# Nanobody swaps against Fibrobacter phosphoglycolate phosphatase

The target, Fibrobacter phosphoglycolate phosphatase (possibly one domain): MNSKADIQALVAQKDLFIFDLDGTLFNTLGDLAPAVNFAMRKFGLKEHDNETVRSFIGNGSMNLIRRAVSNALGLGWPKLESMTIGDIDIAQVHQVYSQFYWENCTAHTVPYEGVVEFIERLRSQAKRVAMVTNKPVKPSEIILQKFNLLKHFDAYLCGDTSPERKPSPAGIQAILKQLGTDPKKALMIGDDTPDVMASKNAGIDCVALLEGFGKPENLLPLEPPYTIGHIKDFPY

The starting nanobody: QVQLVETGGGLVQPGGSLRLSCTASGFSFSIFPMTWYRQAPGKQRELVAVIGASGIVSNYTDSVRGRFTISRDNTKNMVYLQMNSLKPEDTAVYYCNVRSLSSWGQGTQVTVSS

Backbone model:
């Protein structure tokens, strides 16, 4: 892991900070798991414990549901485009999940330690703040607004508003273009392999968070240029 | 190129209503929060209302809360400001924008006078 001095020097060089949401800004598992399991019950499928649901997060809500359904049926890891697994229509399960999650996504969700303070400091230093997440826009905005963070974001691309999800660089590239930011002045901050890959594909630096939802054994082989534990480890 | 066109201003008596519209083009409207600002004569431009990309209202300045309503239609690239119970203090040129972009429209004049 990089030292605090290394990270302080990095932050000083950057003008734009791009965050993931799940596992980076917010611990969302306490609301994602009940929503997944509500949908499982509605379709007569077995429920998952929280750690199992955590392993499904990161590639958008359709893939969250594909993974949950496939696992409940005792099948392997699903193809990302599957619209039917077994006899289960994925779009129908996703609709039930999404309705519940939109109404319940702030019951247990909290920002990670240091997130509010770090974003407020970035804004006080006239740094730009953006988000690129595979999470849909509606729950993302609801969560950001609950903690009064929405006002700090200059732009964001979400799973249903971006032309392509991470690991594609498209969301990062769109943010850079719209904000007129030199790629050398941008920093991606995320906790999972889509974040590291999207930043490499876009040609920007990345700080990988080792204590989010992603597993270090999957992150470290990608050789992220910087690693820290989590947001609280950014120097104030 | 970014273009922001504000319409719907005018002269109205105290207690009246106006609906402002803003048409946006030249950027990916649906991924940005949108803000209405206003600038009264001799004063600095101030924030009036903020709406998130999906339509979640983020903020109203205190002097308009309960009287003004911000909304948006992403299918038309439009943002609106419904202004009710207008007061002389609301007299200003009103602008819409994205906070991080430096382009501004001409604005639309709202004048509240008896």
């Amino acid at each position: 892991m990089n030292s605090k001095a290394d990270i302080q020097a990095l932050v000083a060089q950057k003008d734009l900070f791009i965050f993931d949401l799940d596992g980076t800004l917010f611990n969302t598992l306490g609301d994602l798991a009940p929503a997944v399991n509500f949908a499982m019950r509605k379709f007569g499928l077995k429920e998952h414990d929280n750690e199992t649901v955590r392993s499904f997060i990161g590639n958008g809500s359709m893939n969250l549901i594909r993974r949950a359904v496939s696992n409940a049926l005792g099948l392997g890891w699903p193809k990302l485009e599957s619209m039917t697994i077994g006899d289960i229509d994925i779009a129908q399960v996703h609709q039930v999940y999404s309705q519940f999650y939109w109404e319940n996504c702030t019951a247990h969700t909290v920002p990670y330690e240091g997130v509010v303070e770090f974003i407020e400091r970035l804004r006080s230093q006239a740094k730009r703040v953006a988000m690129v997440t595979n999470k849909p826009v509606k729950p993302s905005e609801i969560i950001l607004q609950k903690f009064n963070l929405l006002k700090h974001f200059d732009a964001y691309l979400c799973g249903d508003t971006s032309p392509e999800r991470k690991p594609s660089p498209a969301g990062i590239q769109a943010i850079l273009k719209q904000l007129g930011t030199d790629p050398k002045k941008a920093l991606m901050i995320g906790d999972d392999t889509p974040d590291v890959m999207a930043s490499k594909n876009a040609g920007i630096d990345c700080v990988a968070l080792l204590e989010g939802f992603g597993k270090p054994e999957n992150l470290l082989p990608l050789e992220p240029p910087y690693t820290i534990g989590h947001i609280k480890d950014f120097p104030y | 190129q970014v273009q922001l066109v504000e319409t719907g201003g005018g002269l109205v008596q105290p207690g009246g209503s106006l609906r402002l519209s803003c048409t946006a083009s030249g950027f990916s409207f649906s991924i940005f929060p949108m803000t209405w600002y206003r600038q009264a004569p001799g004063k600095q431009r101030e924030l009036v209302a903020v709406i998130g990309a999906s339509g979640i209202v983020s903020n109203y300045t205190d002097s308009v809360r309960g009287r003004f309503t911000i909304s948006r239609d992403n299918t038309k690239n439009m943002v609106y400001l419904q202004m009710n119970s207008l007061k002389p203090e609301d007299t200003a040129v009103y602008y819409c924008n994205v906070r991080s972009l430096s382009s501004w429209g001409q604005g639309t004049q709202v004048t509240v006078s008896s």

The site includes the target's helical Glu141, Gln145, Leu150 and Gln178, a strand carrying Ala155 to Leu157, and loop residue Asp154. The binder's CDR1 loop lies against the strand and Gln178, CDR2 meets Glu141, and CDR3 reaches Asp154. Numbering is sequential along each chain, not an antibody scheme.

All structures and binding changes here are computed, with none measured experimentally. Each variant makes swaps in the binder and is compared with the template, the best design so far.

## p.Gly52Trp

Binder Gly52 grazes the target's Glu141, Leu150 and Tyr156. What does tryptophan do here?

The variant is predicted to bind far worse and has no reliable pose. The large ring probably lacks room.

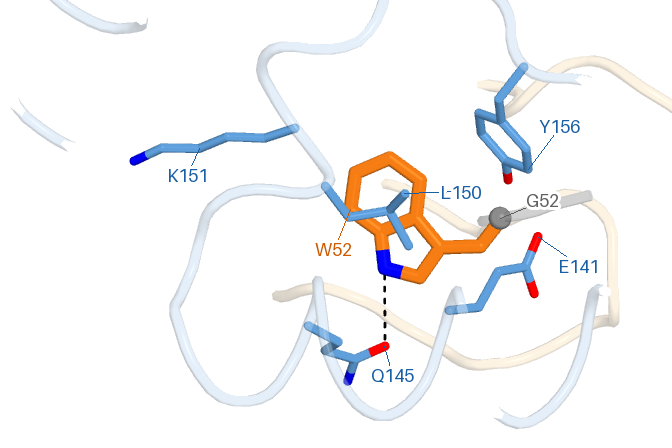
Close-up of p.Gly52Trp (old side chain gray, new orange) with target Glu141, Leu150 and Tyr156 (blue). These views use one predicted model apiece and draw its polar contacts as dashes; the discussion ignores those that don't recur across predictions.

## p.Phe27His, p.Ile31Pro, p.Phe32Val and p.Ser54Ile

Binder Phe27 brushes target Gln178, Ile31 rests on target Leu157 and Thr161, Phe32 meets target Ala155 and Gln178, and Ser54 hydrogen-bonds to target Glu141. How does replacing all four fare?

By the score, it is far inferior, and the binder cannot be placed confidently. Lost packing and hydrogen bonding may both contribute, but no swap is isolated.

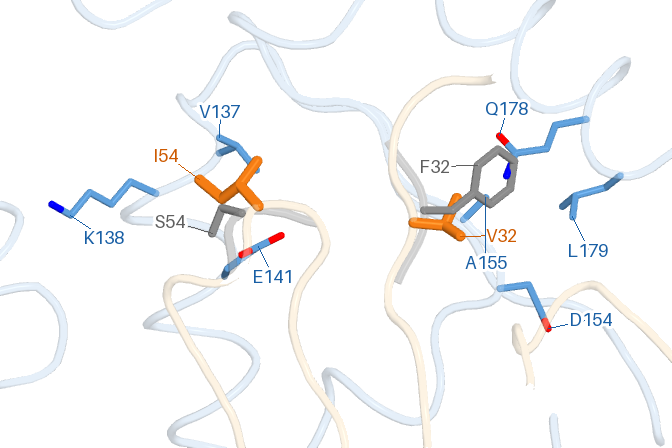
Swaps p.Ser54Ile and p.Phe32Val with target Glu141, Ala155 and Gln178.

## p.Ala53His

Binder Ala53 lies against target Tyr156, its backbone hydrogen-bonding to that residue and Glu141. Does histidine suit this spot?

Predicted binding is much worse, with no dependable pose. A bulky ring may push the backbone away from its partners.

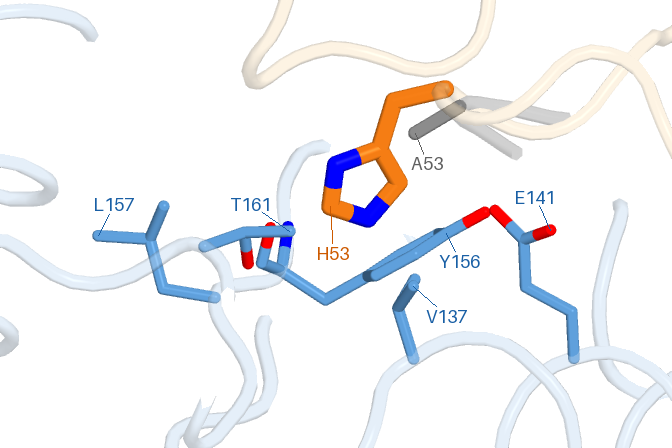
Swap p.Ala53His with target Glu141 and Tyr156.

## p.Phe27Leu, p.Ser54Asn, p.Arg99Thr and p.Leu101Lys

Binder Phe27 and Leu101 skim target Gln178, Ser54 bonds to target Glu141, and Arg99 forms a salt bridge with target Asp154. What follows from swapping them together?

The variant is far inferior by the score. Its placement is uncertain, so contacts cannot identify the cause.

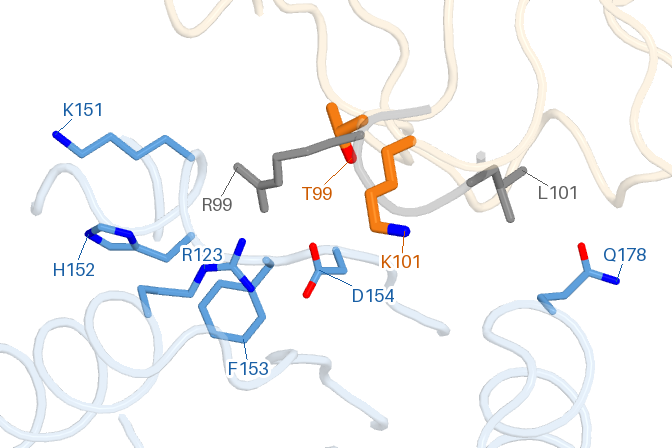
Swaps p.Arg99Thr and p.Leu101Lys, laid onto the template's pose, with target Asp154 and Gln178.

## p.Pro33Gln

Binder Pro33 sits against target Tyr156. How does glutamine compare?

It is predicted to bind better, and this variant becomes the template. Gln33 touches the target's Tyr156 and Leu150 and hydrogen-bonds to the backbone of Leu150 and Phe153. Its amide likely satisfies groups that proline cannot. Binder Ser28 also gains hydrogen bonds to target Gln178.

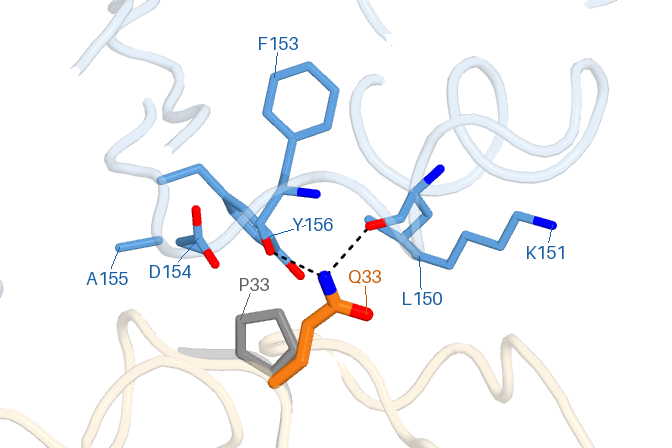
Swap p.Pro33Gln with target Leu150, Phe153 and Tyr156.

## p.Gly52Ser

Binder Gly52 now makes faint contact with target Glu141 and Tyr156. What does serine change?

Superior by the score, this variant is carried forward. Ser52 nestles against target Glu141 and hydrogen-bonds to it, suggesting that a small hydroxyl suits the carboxylate. Nearby, binder Ile56 trades target Gln145 for Lys138 and Ile142.

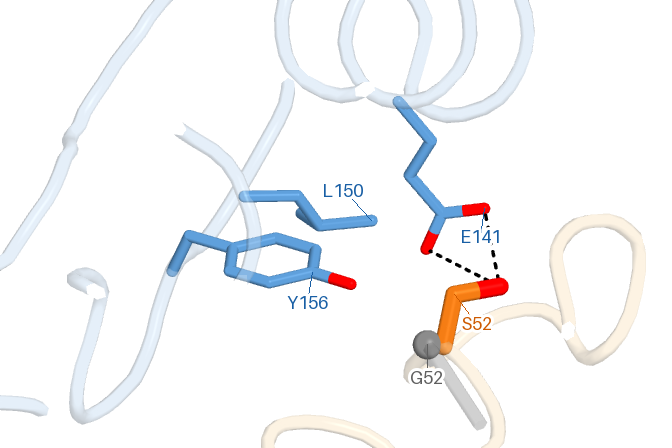
Swap p.Gly52Ser with target Glu141, Leu150 and Tyr156.

## p.Phe27Tyr

Binder Phe27 scarcely reaches target Gln178. Does adding a hydroxyl matter?

Predicted binding is about the same, and the template stays. Tyr27 makes equally slight contact, apparently finding no partner for its hydroxyl.

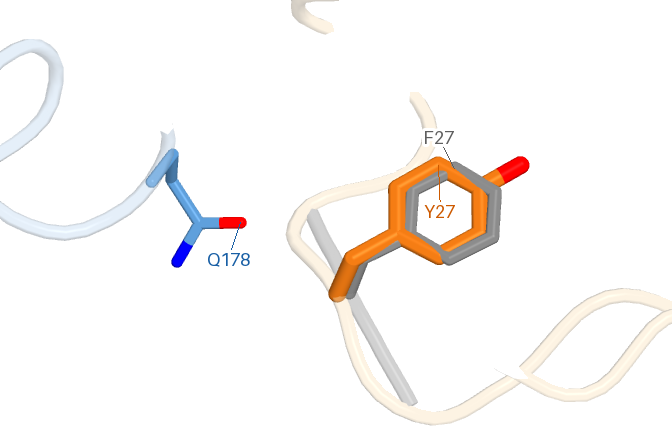
Swap p.Phe27Tyr with target Gln178.

## p.Ser52Asp

Binder Ser52 hydrogen-bonds to target Glu141. What happens with aspartate?

The variant is predicted to bind far worse, and no convincing pose emerges. Repulsion between the two carboxylates is a likely reason.

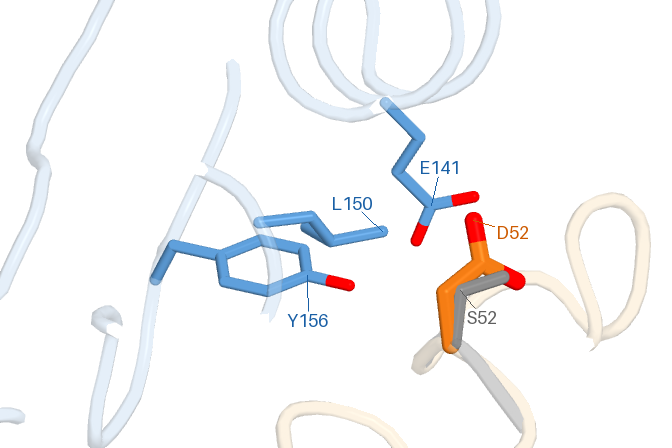
Swap p.Ser52Asp, laid onto the template's pose, with target Glu141.

## p.Phe32Ser, p.Ser52Thr, p.Ser54Phe and p.Ser100Gly

Binder Phe32 contacts target Ala155, Gln178 and Leu179. The binder's Ser52 and Ser54 bond to target Glu141, and its Ser100 to target Arg128 and Asp154. How does this combination do?

It is far inferior by the score and lacks a trustworthy pose. Losing aromatic packing and disturbing the hydroxyls around Glu141 could each contribute.

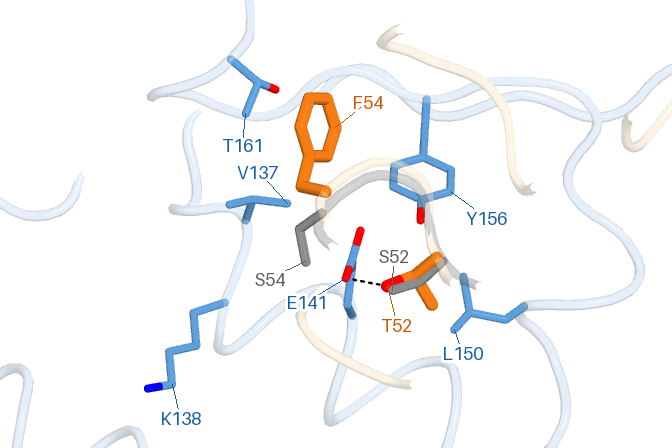
Swaps p.Ser54Phe and p.Ser52Thr with target Val137 and Glu141.

## p.Ser52Gly, p.Gly55Asp, p.Ile56Val and p.Val57Pro

Binder Ser52 bonds to target Glu141, which binder Gly55 grazes. Binder Ile56 meets target Lys138 and Ile142, while binder Val57 covers target Glu141, Gln145 and Leu150. What comes of reworking this loop?

Binding is predicted to be much worse. Gly52 loses the hydrogen bond, Asp55 puts negative charge beside target Glu141, Val56 shifts to target Glu141 and Gln145, and Pro57 retains little contact. Repulsion and lost contacts plausibly combine, though their shares are unknown.

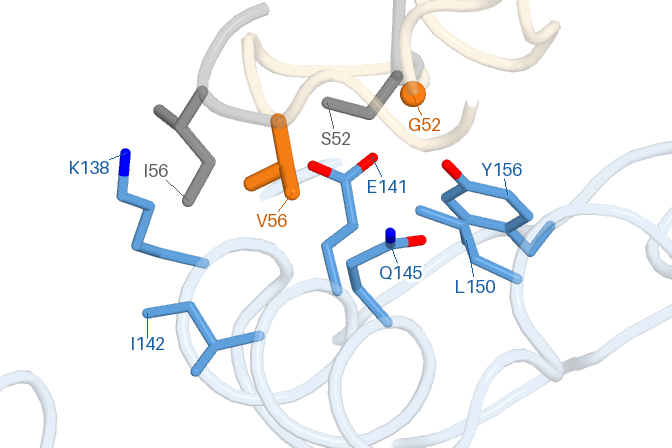
Swaps p.Ile56Val and p.Ser52Gly with target Glu141 and Gln145.

## p.Phe27Asn

Binder Phe27 still just brushes target Gln178. How does a small amide compare?

By the score, the variant is far inferior. Asn27 keeps the faint contact, but binder Ser28 loses its backbone bond to Gln178. A large aromatic ring, phenylalanine or tyrosine, may support the shape of CDR1.

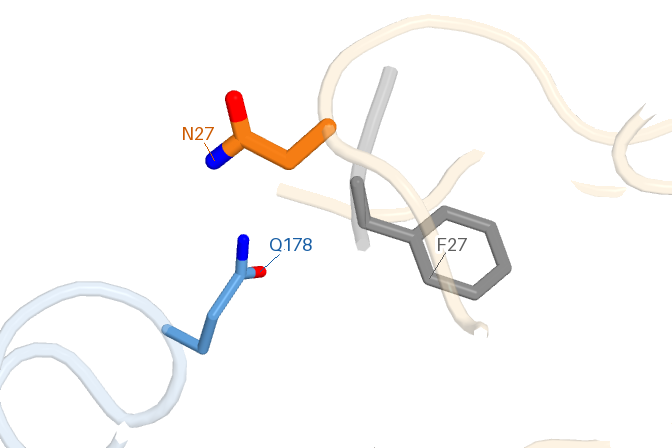
Swap p.Phe27Asn with target Gln178.

## p.Ser28Leu, p.Ser30Tyr, p.Val57Ile and p.Ser100Ala

Binder Ser28 bonds to target Gln178, and binder Ser30 has no steady partner. Binder Val57 covers target Glu141, Gln145 and Leu150, while binder Ser100 bonds to target Arg128 and Asp154. What do more hydrophobic residues bring?

The variant is predicted to bind better and becomes the template. Tyr30 gains contact with target Thr161, and Ile57 keeps valine's partners. Leu28 and Ala100 lose their side-chain hydrogen bonds but retain backbone bonds to target Gln178 and Arg128, respectively. Added packing may explain the gain, though no single swap can be credited.

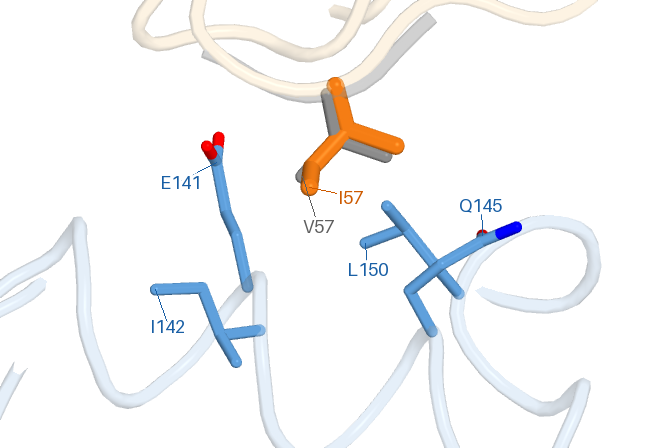
Swap p.Val57Ile with target Glu141, Gln145 and Leu150.

## p.Ser52Lys

Binder Ser52 bonds to the target's acidic Glu141. How does a positive charge fare?

The result is far inferior by the score. Lys52 lies against target Leu150 instead, and binder Gln33 loses its bonds to the target backbone. Length seems to outweigh complementary charge in this tight space.

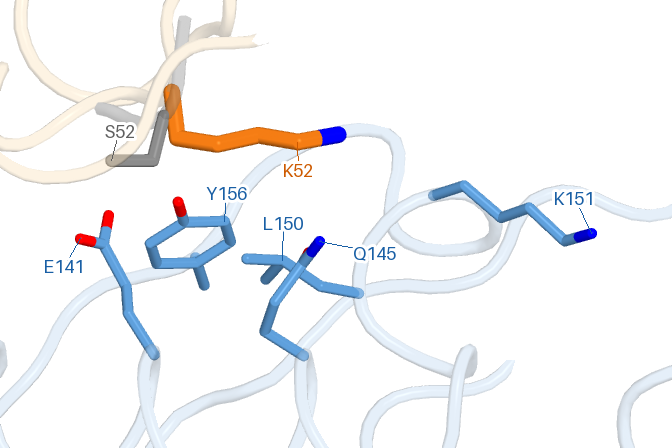
Swap p.Ser52Lys with target Glu141 and Leu150.

## p.Ala53Asn

Binder Ala53 holds target Glu141 and Tyr156 through its backbone. What difference does asparagine make?

The variant is roughly level by the score and is not kept. Asn53 preserves those bonds and adds others to Tyr156. It seems to fit where histidine does not, but shedding water may offset the new bonds.

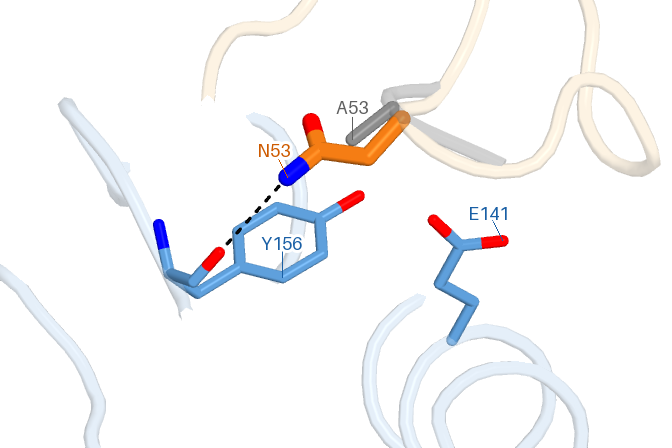
Swap p.Ala53Asn with target Glu141 and Tyr156.

## p.Leu28Ile

Binder Leu28 leans on target Gln178 and makes a backbone bond to it. Does different branching matter?

Predicted binding hardly changes, so leucine stays. Ile28 keeps both contacts, which apparently depend little on branching.

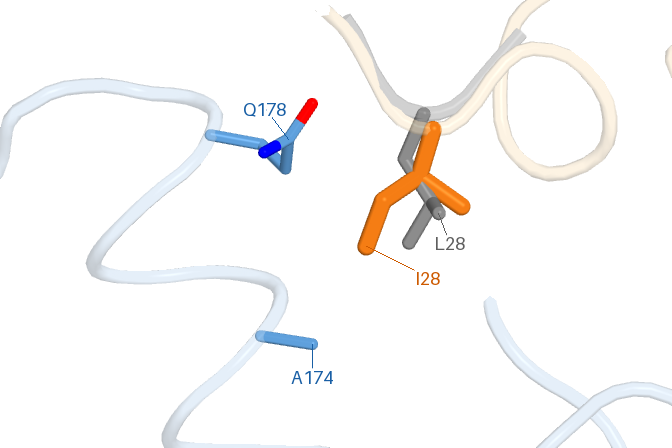
Swap p.Leu28Ile with target Ala174 and Gln178.

## p.Ile56Ala

Binder Ile56 touches the target's Trp102, Lys138 and Ile142. What does trimming it do?

The variant is predicted to bind about as well, and the template stands. Ala56 touches only Lys138, suggesting that the other contacts add little.

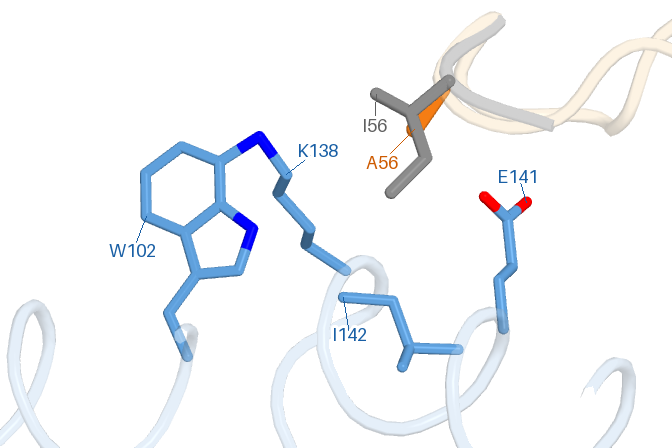
Swap p.Ile56Ala with target Trp102, Lys138 and Ile142.

## p.Arg99Ser

Binder Arg99 now hydrogen-bonds to the backbone of target Lys151. How does serine do in its place?

By the score, the two are comparable, and arginine remains. Ser99 has no steady target contact, so that bond is probably dispensable.

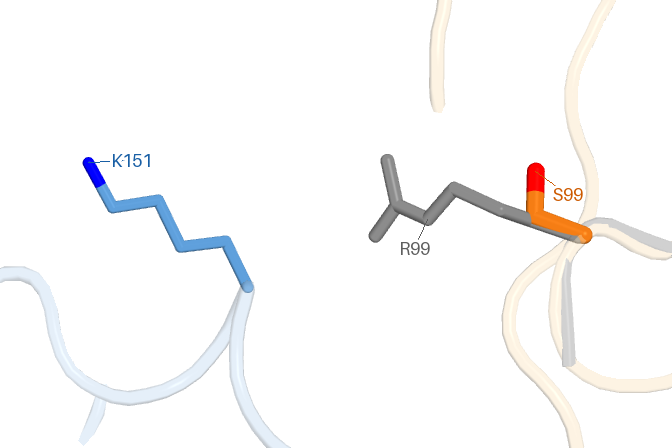
Swap p.Arg99Ser with target Lys151.

## What this target wants

The best design carries p.Ser28Leu, p.Ser30Tyr, p.Pro33Gln, p.Gly52Ser, p.Val57Ile and p.Ser100Ala. It has a confidently modelled interface and is predicted to bind far better than the start.

Its sequence: QVQLVETGGGLVQPGGSLRLSCTASGFLFYIFQMTWYRQAPGKQRELVAVISASGIISNYTDSVRGRFTISRDNTKNMVYLQMNSLKPEDTAVYYCNVRALSSWGQGTQVTVSS

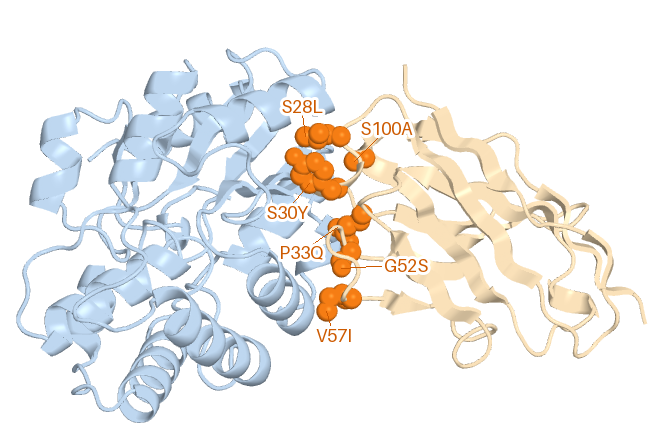
The final complex, target pale blue and binder pale orange, with changed side chains as orange spheres.

The predictions favor a compact polar core: glutamine at binder position 33 to reach the target's backbone, and serines at 52 and 54 around target Glu141, with alanine or asparagine between them. Around this core they favor hydrophobic packing, supplied by binder Tyr30, Ile31, Phe32 and Ile57, although none is tested alone. Binder positions 28 and 100 contribute backbone bonds, and 27 prefers phenylalanine or tyrosine despite scant contact. Positions 56 and 99 tolerate smaller residues.

The predictions argue against bulk or either charge at binder position 52, histidine at 53, asparagine at 27 and, probably, any added acid beside target Glu141.